Q: What is the target?

A: It is Immunity protein 21 from Streptosporangiales, or possibly one domain of it. The site is mostly a surface of strands and adjoining loops, with hydrophobic patches among charged side chains.

Q: Here is the target sequence: MSEAPIAFGFVAHYAGRSYAAALSGDPEEVVLFSEEPVEGFTAAAGYWRRTVPRTDLSWLVLVRTVASFGGEPCVVLDEDDDGLHIAYTGHNGLKAEALGYWPVDHGAYEVVVPREEVLSIRVERVPVPLPPEPEREG

And here is the starting design, an 89-residue minibinder: EYYEIYYIIAETLIFPMRRALRDLGLEDSEYLFDLLYKYILVIVRGYYYDDDDYYFYDILEEFDEEELEELKELFERLQFYPWRRRRRR

This is the structural model for those sequences.
Amino acid sequence: MSEAPIAFGFVAHYAGRSYAAALSGDPEEVVLFSEEPVEGFTAAAGYWRRTVPRTDLSWLVLVRTVASFGGEPCVVLDEDDDGLHIAYTGHNGLKAEALGYWPVDHGAYEVVVPREEVLSIRVERVPVPLPPEPEREG
Amino acid sequence: EYYEIYYIIAETLIFPMRRALRDLGLEDSEYLFDLLYKYILVIVRGYYYDDDDYYFYDILEEFDEEELEELKELFERLQFYPWRRRRRR
């Protein structure tokens, strides 16, 4: 919590370890990342990466920091000297505008607000199902 | 319903990717942002569905293989950017 108060991104479990991850442009693949050298990973500009089959993962989750602002749901994208950068995750653009959000794209609303105005800040882990299993028995 | 999960993923990805585009100096490219958003929808849908969705793949038919590879690499980098950025300032 205090070590990583704003978390946002994919995490995958592969071969007994957890890695930061990305969805690949090929939906059958996932890219794993590491800040340190790992066997089987390829060096890039300041980090290491490896593309693996999606089916080789034990699990895949999206980690995000969720919160409430003005009684409405949001996600926290970043924190800097100006405050918390939040994005609206409700479904009512009129409420977003009334709360002072700025439309940054069709249906996308963001704003920077003082941290003390953002409540119930917590990290949420959203499971990304690997291809659905028909059943759990063989 | 299943639409909540894939919708949450697609909707959530758009925010960090838009922010990453801005941090990379690409925010003025409305075309690029729209393209990445459509690409996100195709990738997330591919994770949940086995068959091709003709309407989604129509969006990608406008690009040659080199353009798609460049877009794929950008998309992957944008997803890792928030993790790296946390300690850079």

How do they meet?

A: Binder helix 1 lies across target Phe8, Phe10 and Leu62 and reaches Asp78. Helix 2 touches the loop around target Gly25, and helix 4 covers target Ala20, Ala22 and Phe33. All structures and outcomes here come from computer prediction, not laboratory measurement.

Q: Each round mutates the parent, the best design so far. What does Ile43Leu do in round 1?

A: It is predicted to bind worse, so the parent stays. Binder Ile43, in helix 2, rests against target Leu23 and Gly25. Leucine is equally hydrophobic and only branches differently, but the variant cannot be placed reliably, and the contacts leave the loss unexplained.

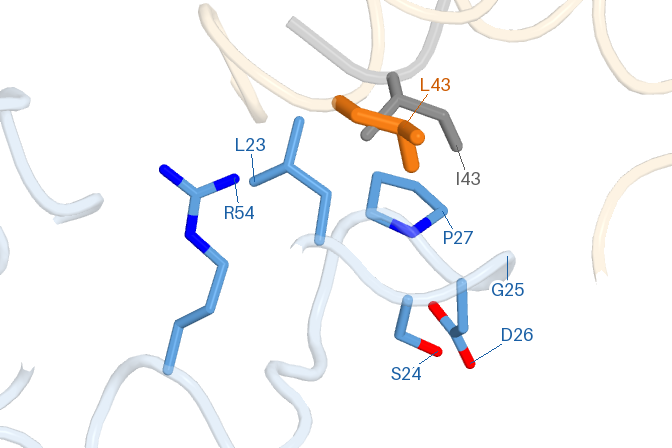
Ile43Leu near target Leu23 and Gly25, with the old side chain gray, the new one orange and target residues blue. Here and below, any dashes link polar atoms that lie close in one sampled model; the text goes by what most predictions agree on, which may be fewer bonds.

Q: What about Phe15Glu/Gln79Pro/Trp83Ala in round 2?

A: It underperforms badly in silico and is dropped. In the parent, binder Phe15 touches target Leu77 and Ala87, Gln79 hydrogen-bonds to the target's Leu23 backbone, and Trp83 covers target Phe8, Gly9, Val11 and Ala20. No dependable complex emerges for the variant. Losing aromatic rings or putting proline into helix 4 could each be responsible.

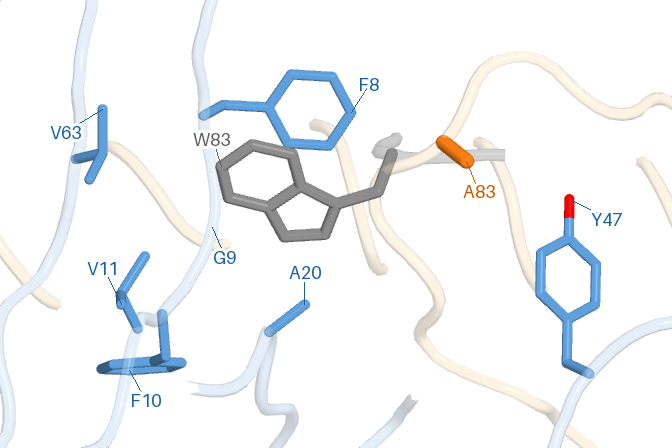
Trp83Ala beside target Phe8, Gly9, Val11 and Ala20.

Q: And Phe33Tyr/Gln79Arg/Arg84Leu in round 3?

A: This set is predicted to be very harmful, and the parent stands. Binder Phe33 lies against target Asp105, while Arg84 hydrogen-bonds to the target's Ala45 backbone, which a leucine side chain cannot do. Arginine at 79 would put a charge beside target Phe10 and Ala22. With the variant's position uncertain, these remain possible causes.

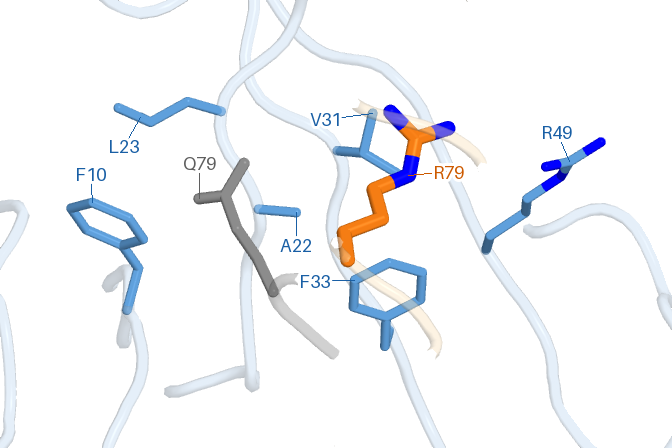
Gln79Arg near target Phe10, Ala22 and Leu23.

Q: Round 4 brings Leu13Gly/Arg19Lys/Arg85Val. How does it fare?

A: It is predicted to bind much worse and is discarded. Binder Leu13 touches target Phe10, Arg19 and Arg85 both form salt bridges with target Asp78, and Arg19 hydrogen-bonds to target His85. The variant has no trustworthy placement. Glycine removes a side chain and can loosen a helix, lysine shortens the reach and valine removes a charge, so the blame cannot be assigned.

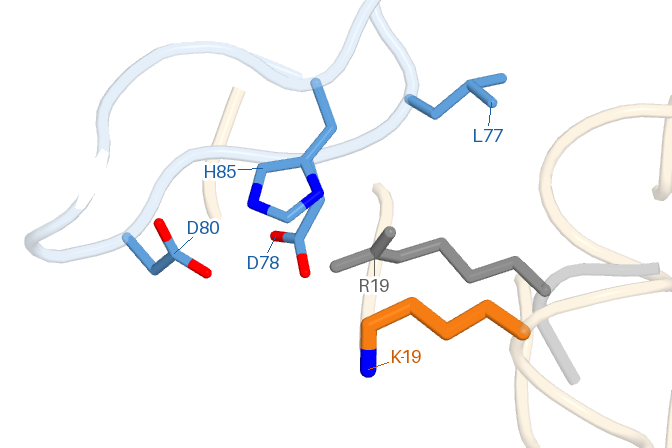
Arg19Lys laid onto the earlier design's pose, near target Asp78 and His85.

Q: What happens with Lys72Glu in round 5?

A: It is predicted to boost binding and becomes the parent. Either side chain, in helix 4, touches target Gly25, so the direct contact does not explain the gain. Nearby, binder Glu76 leaves target Ser24, hydrogen-bonds to target Tyr47 and lies closer against target Arg49, while Gln79 loses some contact with target Leu23. That rearrangement may be the benefit.

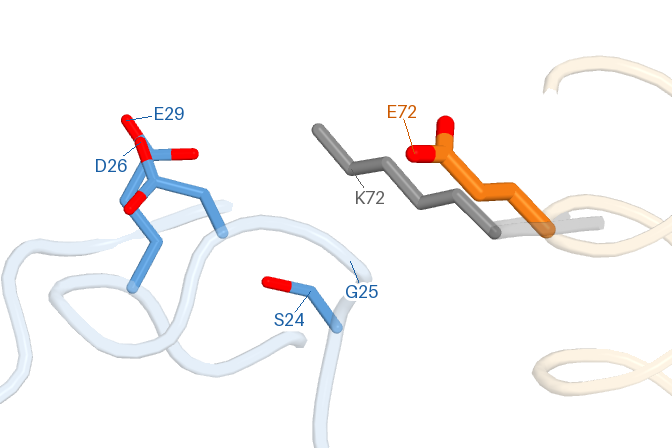
Lys72Glu beside target Ser24, Gly25, Asp26 and Glu29.

Q: How does Phe15Ile/Tyr47Ile/Gln79Met do in round 6?

A: It is predicted to be harmless but no better, so it is not kept. Ile15 only grazes the target patch around Ala87 that Phe15 occupied. Binder Ile47 touches target Leu23 and Val128 but lacks the tyrosine's hydrogen bonds. Met79 trades a hydrogen bond for broader contact with target Phe8, Phe10, Ala22 and Phe33. The added hydrophobic contact may offset the losses.

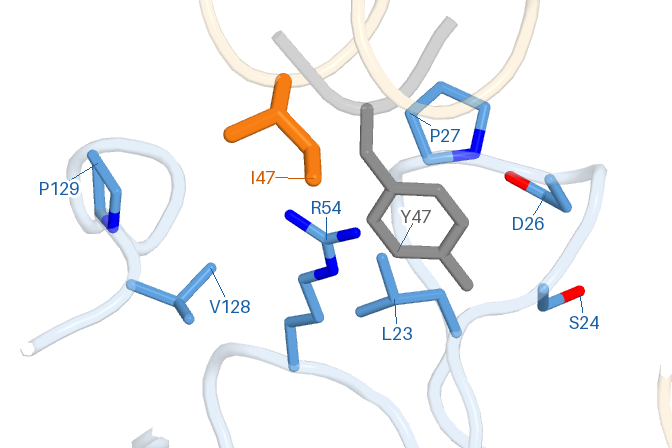
Tyr47Ile among target Leu23, Pro27, Arg54 and Val128.

Q: And Phe33Leu in round 7?

A: Predicted binding is about unchanged, and the parent stays. Binder Phe33 now only brushes target Asp105, as does leucine. Such a glancing contact apparently does not need a ring.

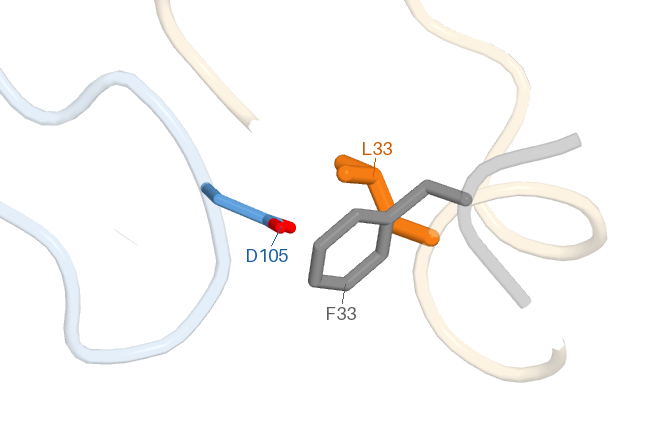
Phe33Leu near target Asp105, with the old binder laid onto the new pose.

Q: What comes of Ile9Pro/Phe75Tyr/Gln79Glu in round 8?

A: The combination is predicted to diminish binding sharply and is set aside. In the parent, binder Ile9 sits on target Phe10 and Leu62, Phe75 on target Leu23, and Gln79 donates a hydrogen bond to the Leu23 backbone. The variant finds no convincing position. Proline could distort helix 1, and charged glutamate cannot donate that bond, but neither is tested alone.

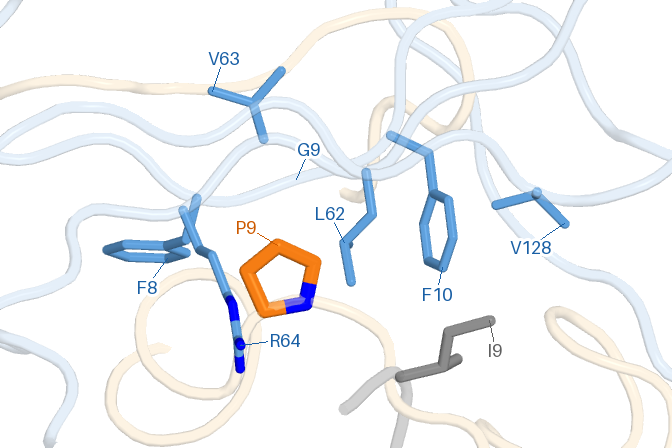
Ile9Pro laid onto the earlier design's pose, near target Phe10 and Leu62.

Q: Round 9 tries Ile8Leu/Phe33Tyr/Ile43Tyr. What is the result?

A: It underperforms in silico and is not carried forward, even though each new side chain makes more contact. Binder Leu8 settles against target Leu62, Arg64 and Val126, and Tyr33 against target Asp105. Tyr43 spreads along the target loop from Leu23 to Pro27, hydrogen-bonding to its backbone. Binder Arg18 loses a salt bridge with target Asp105, which may contribute, but the contacts do not clearly account for the decline.

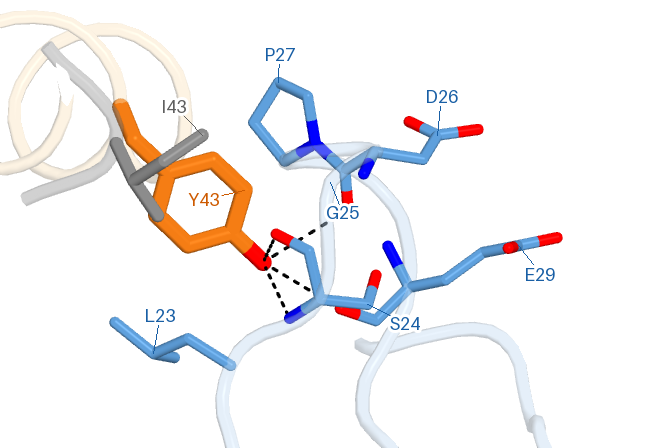
Ile43Tyr along the target loop from Leu23 to Pro27.

Q: What about Glu4Gln in round 10?

A: It is predicted to be neutral, so the parent remains. Neither side chain, early in helix 1, keeps a steady contact with the target, which probably explains why removing the charge matters little.

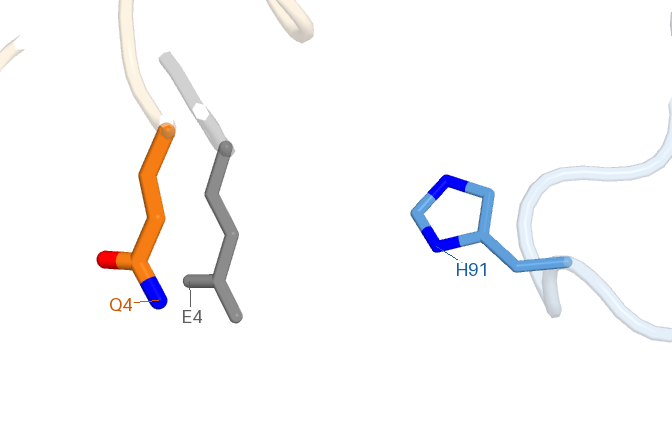
Glu4Gln with target His91.

Q: And Phe80Trp in round 11?

A: It is predicted to be helpful and becomes the parent. Binder Phe80, in helix 4, lies against target Phe33 and Tyr47. Tryptophan keeps these contacts and extends to target Glu35, while binder Gln79 gains target Phe33 and Trp83 gains target Val63. The larger ring plausibly fills this aromatic patch better, although binder Phe15 slips off target Leu77.

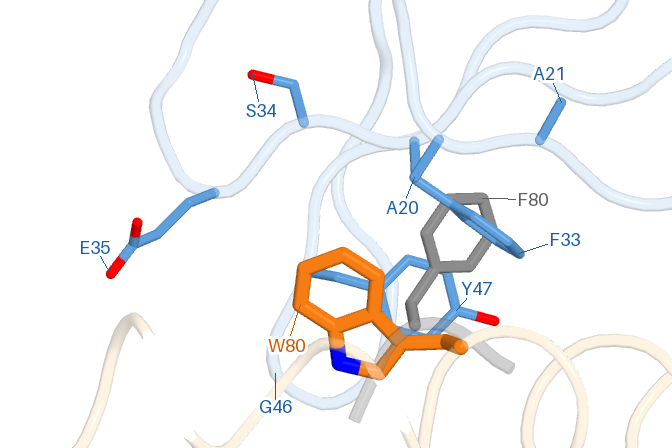
Phe80Trp beside target Phe33, Glu35 and Tyr47.

Q: How does Thr12Ser/Pro16Ile/Arg87Lys fare in round 12?

A: It outperforms the parent in silico, and all three mutations carry forward. Ser12 keeps threonine's contacts with target Phe8 and Leu62 and restores a hydrogen bond to target Arg64. Ile16 touches target Phe8 as proline did, but has the backbone NH that a regular helix needs. Lys87 gives up arginine's contact with target Glu35. Elsewhere, binder Ile9 regains target Val128 and Phe15 regains target Leu77, while Ile43 loosens from its loop. A better-seated helix 1 is a reasonable inference, though no single mutation can take the credit.

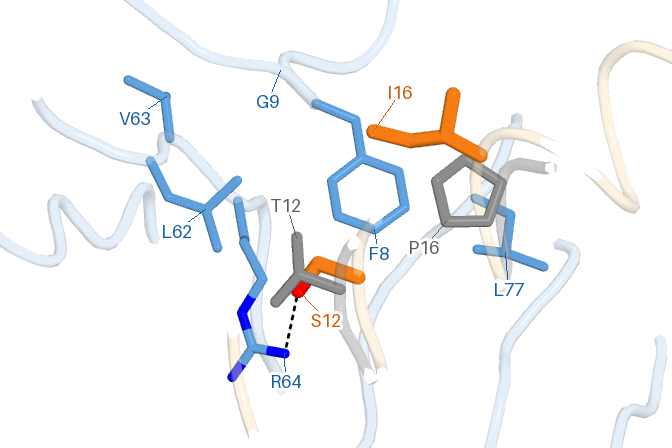
Thr12Ser and Pro16Ile near target Phe8, Leu62 and Arg64.

Q: What does Ile8Gln do in round 13?

A: It makes no appreciable difference to predicted binding and is not kept. Binder Ile8 only skims target Leu62, Arg64 and Val126, and glutamine does likewise while also brushing target Glu124. This edge position seems to accept a polar side chain.

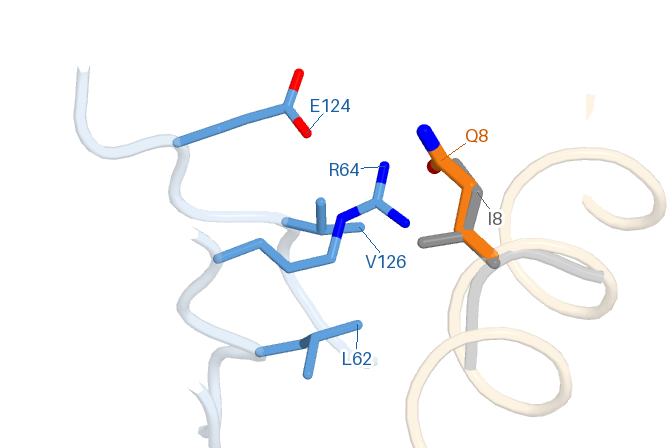
Ile8Gln near target Leu62, Arg64, Glu124 and Val126.

Q: And Arg19Phe/Glu62Lys/Trp83Tyr in round 14?

A: The variant is predicted to bind far worse, leaving the parent in place. Phenylalanine cannot reproduce binder Arg19's bonds to target Asp78 and His85, and tyrosine offers less surface than Trp83 to target Gly9, Val11 and Ala20. Binder Glu62, in helix 3, has no lasting target contact. The other two changes are likelier causes, but there is no reliable complex to inspect.

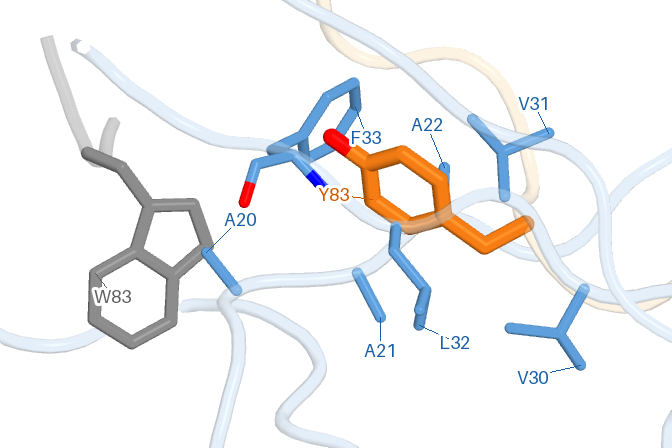
Trp83Tyr laid onto the earlier design's pose, near target Ala20, Ala22 and Phe33.

Q: Round 15 has Arg19Phe/Glu30Arg/Ile43Leu. How does it do?

A: It is predicted to be strongly harmful and is dropped, again without a credible placement. In the parent, binder Glu30 makes no steady target contact and Ile43 only grazes target Ser24 and Gly25. Losing Arg19's salt bridge to target Asp78 is a suspect shared with round 14, though leucine at 43 also underperforms in round 1.

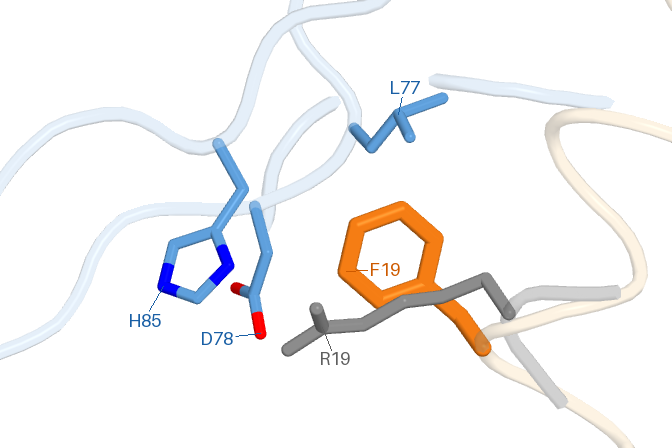
Arg19Phe laid onto the earlier design's pose, near target Leu77, Asp78 and His85.

Q: What about Ile5Lys/Ile43Leu/Tyr47Met in round 16?

A: It performs about as well as the parent in silico and is not adopted. Binder Lys5 touches target Val126, where isoleucine only brushed target Pro127 and Pro129, and Leu43 rests on target Gly25. Met47 loses tyrosine's hydrogen bond to the target's Ser24 backbone and much of its contact with Leu23, Pro27 and Arg54. Gains and losses may cancel, and the effect of leucine at 43 seems to depend on its context.

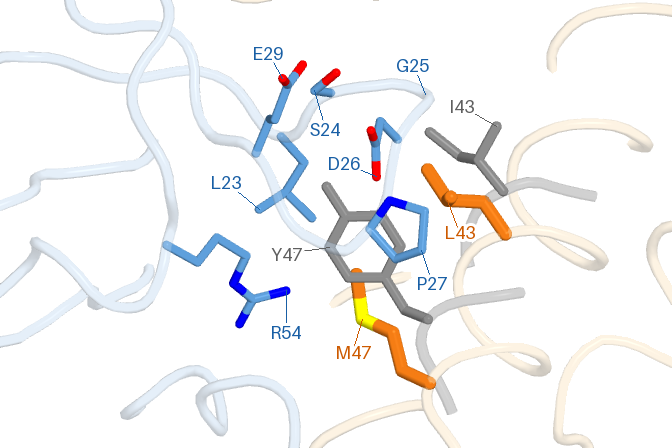
Tyr47Met and Ile43Leu near target Leu23, Gly25, Pro27 and Arg54.

Q: And Glu11Ser/Phe75Tyr/Glu76Lys in round 17?

A: It is predicted to be harmless, with no gain, so the parent stays. Binder Ser11 loses glutamate's salt bridge to target Arg64, and Lys76 replaces a salt bridge to target Arg49 with nearby like charges. Tyr75 adds contact with target Leu23, and binder Glu72 gains a hydrogen bond to target Ser24. These may compensate, or the salt bridges may simply contribute little.

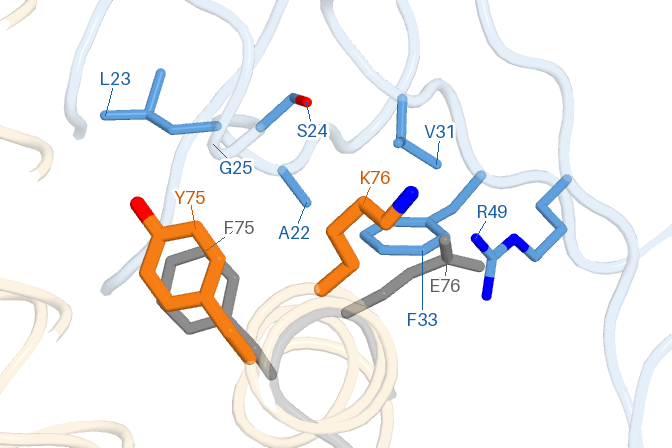
Glu76Lys and Phe75Tyr near target Leu23, Ser24, Val31 and Arg49.

Q: Which design is best overall?

A: The one from round 12, carrying Thr12Ser/Pro16Ile/Lys72Glu/Phe80Trp/Arg87Lys. It is predicted to bind far better than the start, and its modelled interface is confident.

Its sequence is: EYYEIYYIIAESLIFIMRRALRDLGLEDSEYLFDLLYKYILVIVRGYYYDDDDYYFYDILEEFDEEELEELEELFERLQWYPWRRRKRR

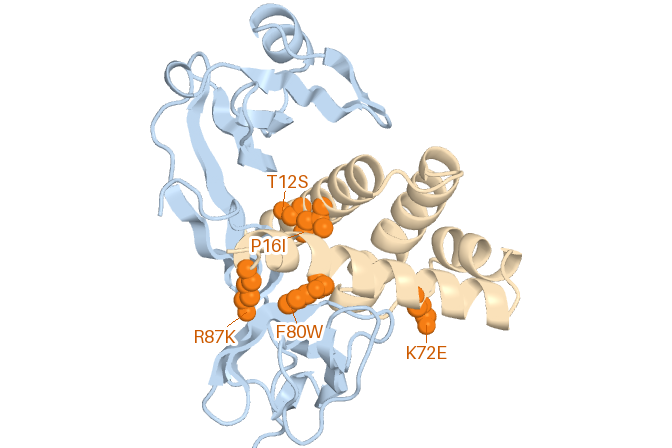
The whole final complex, with the target pale blue, the binder pale orange and side chains that differ from the start as orange spheres.

Q: What does this target want from a binder?

A: The predictions favor two helices covering its hydrophobic strands. On binder helix 1, that means nonpolar Ile9, Leu13 and Ile16 over target Phe8 and Phe10, Phe15 by target Leu77, and a small hydroxyl side chain at 12 near target Arg64. Arg19 pairs with target Asp78 and His85; every variant replacing it is predicted to bind far worse, though none changes it alone.

On binder helix 4, they favor large rings, with Trp80 against target Phe33 and Tyr47 and Trp83 over target Gly9, Val11 and Ala20. Glutamate is preferred to lysine at 72, and an uncharged glutamine or methionine suits 79. Binder positions 4, 8 and 33 accept some substitutions, and Tyr47 and the salt bridges of Glu11 and Glu76 can be given up alongside other changes.

The predictions argue against combinations that put proline or glycine into these helices, place a charge at 79 or shrink Trp83, and they do not reward extra contact for its own sake.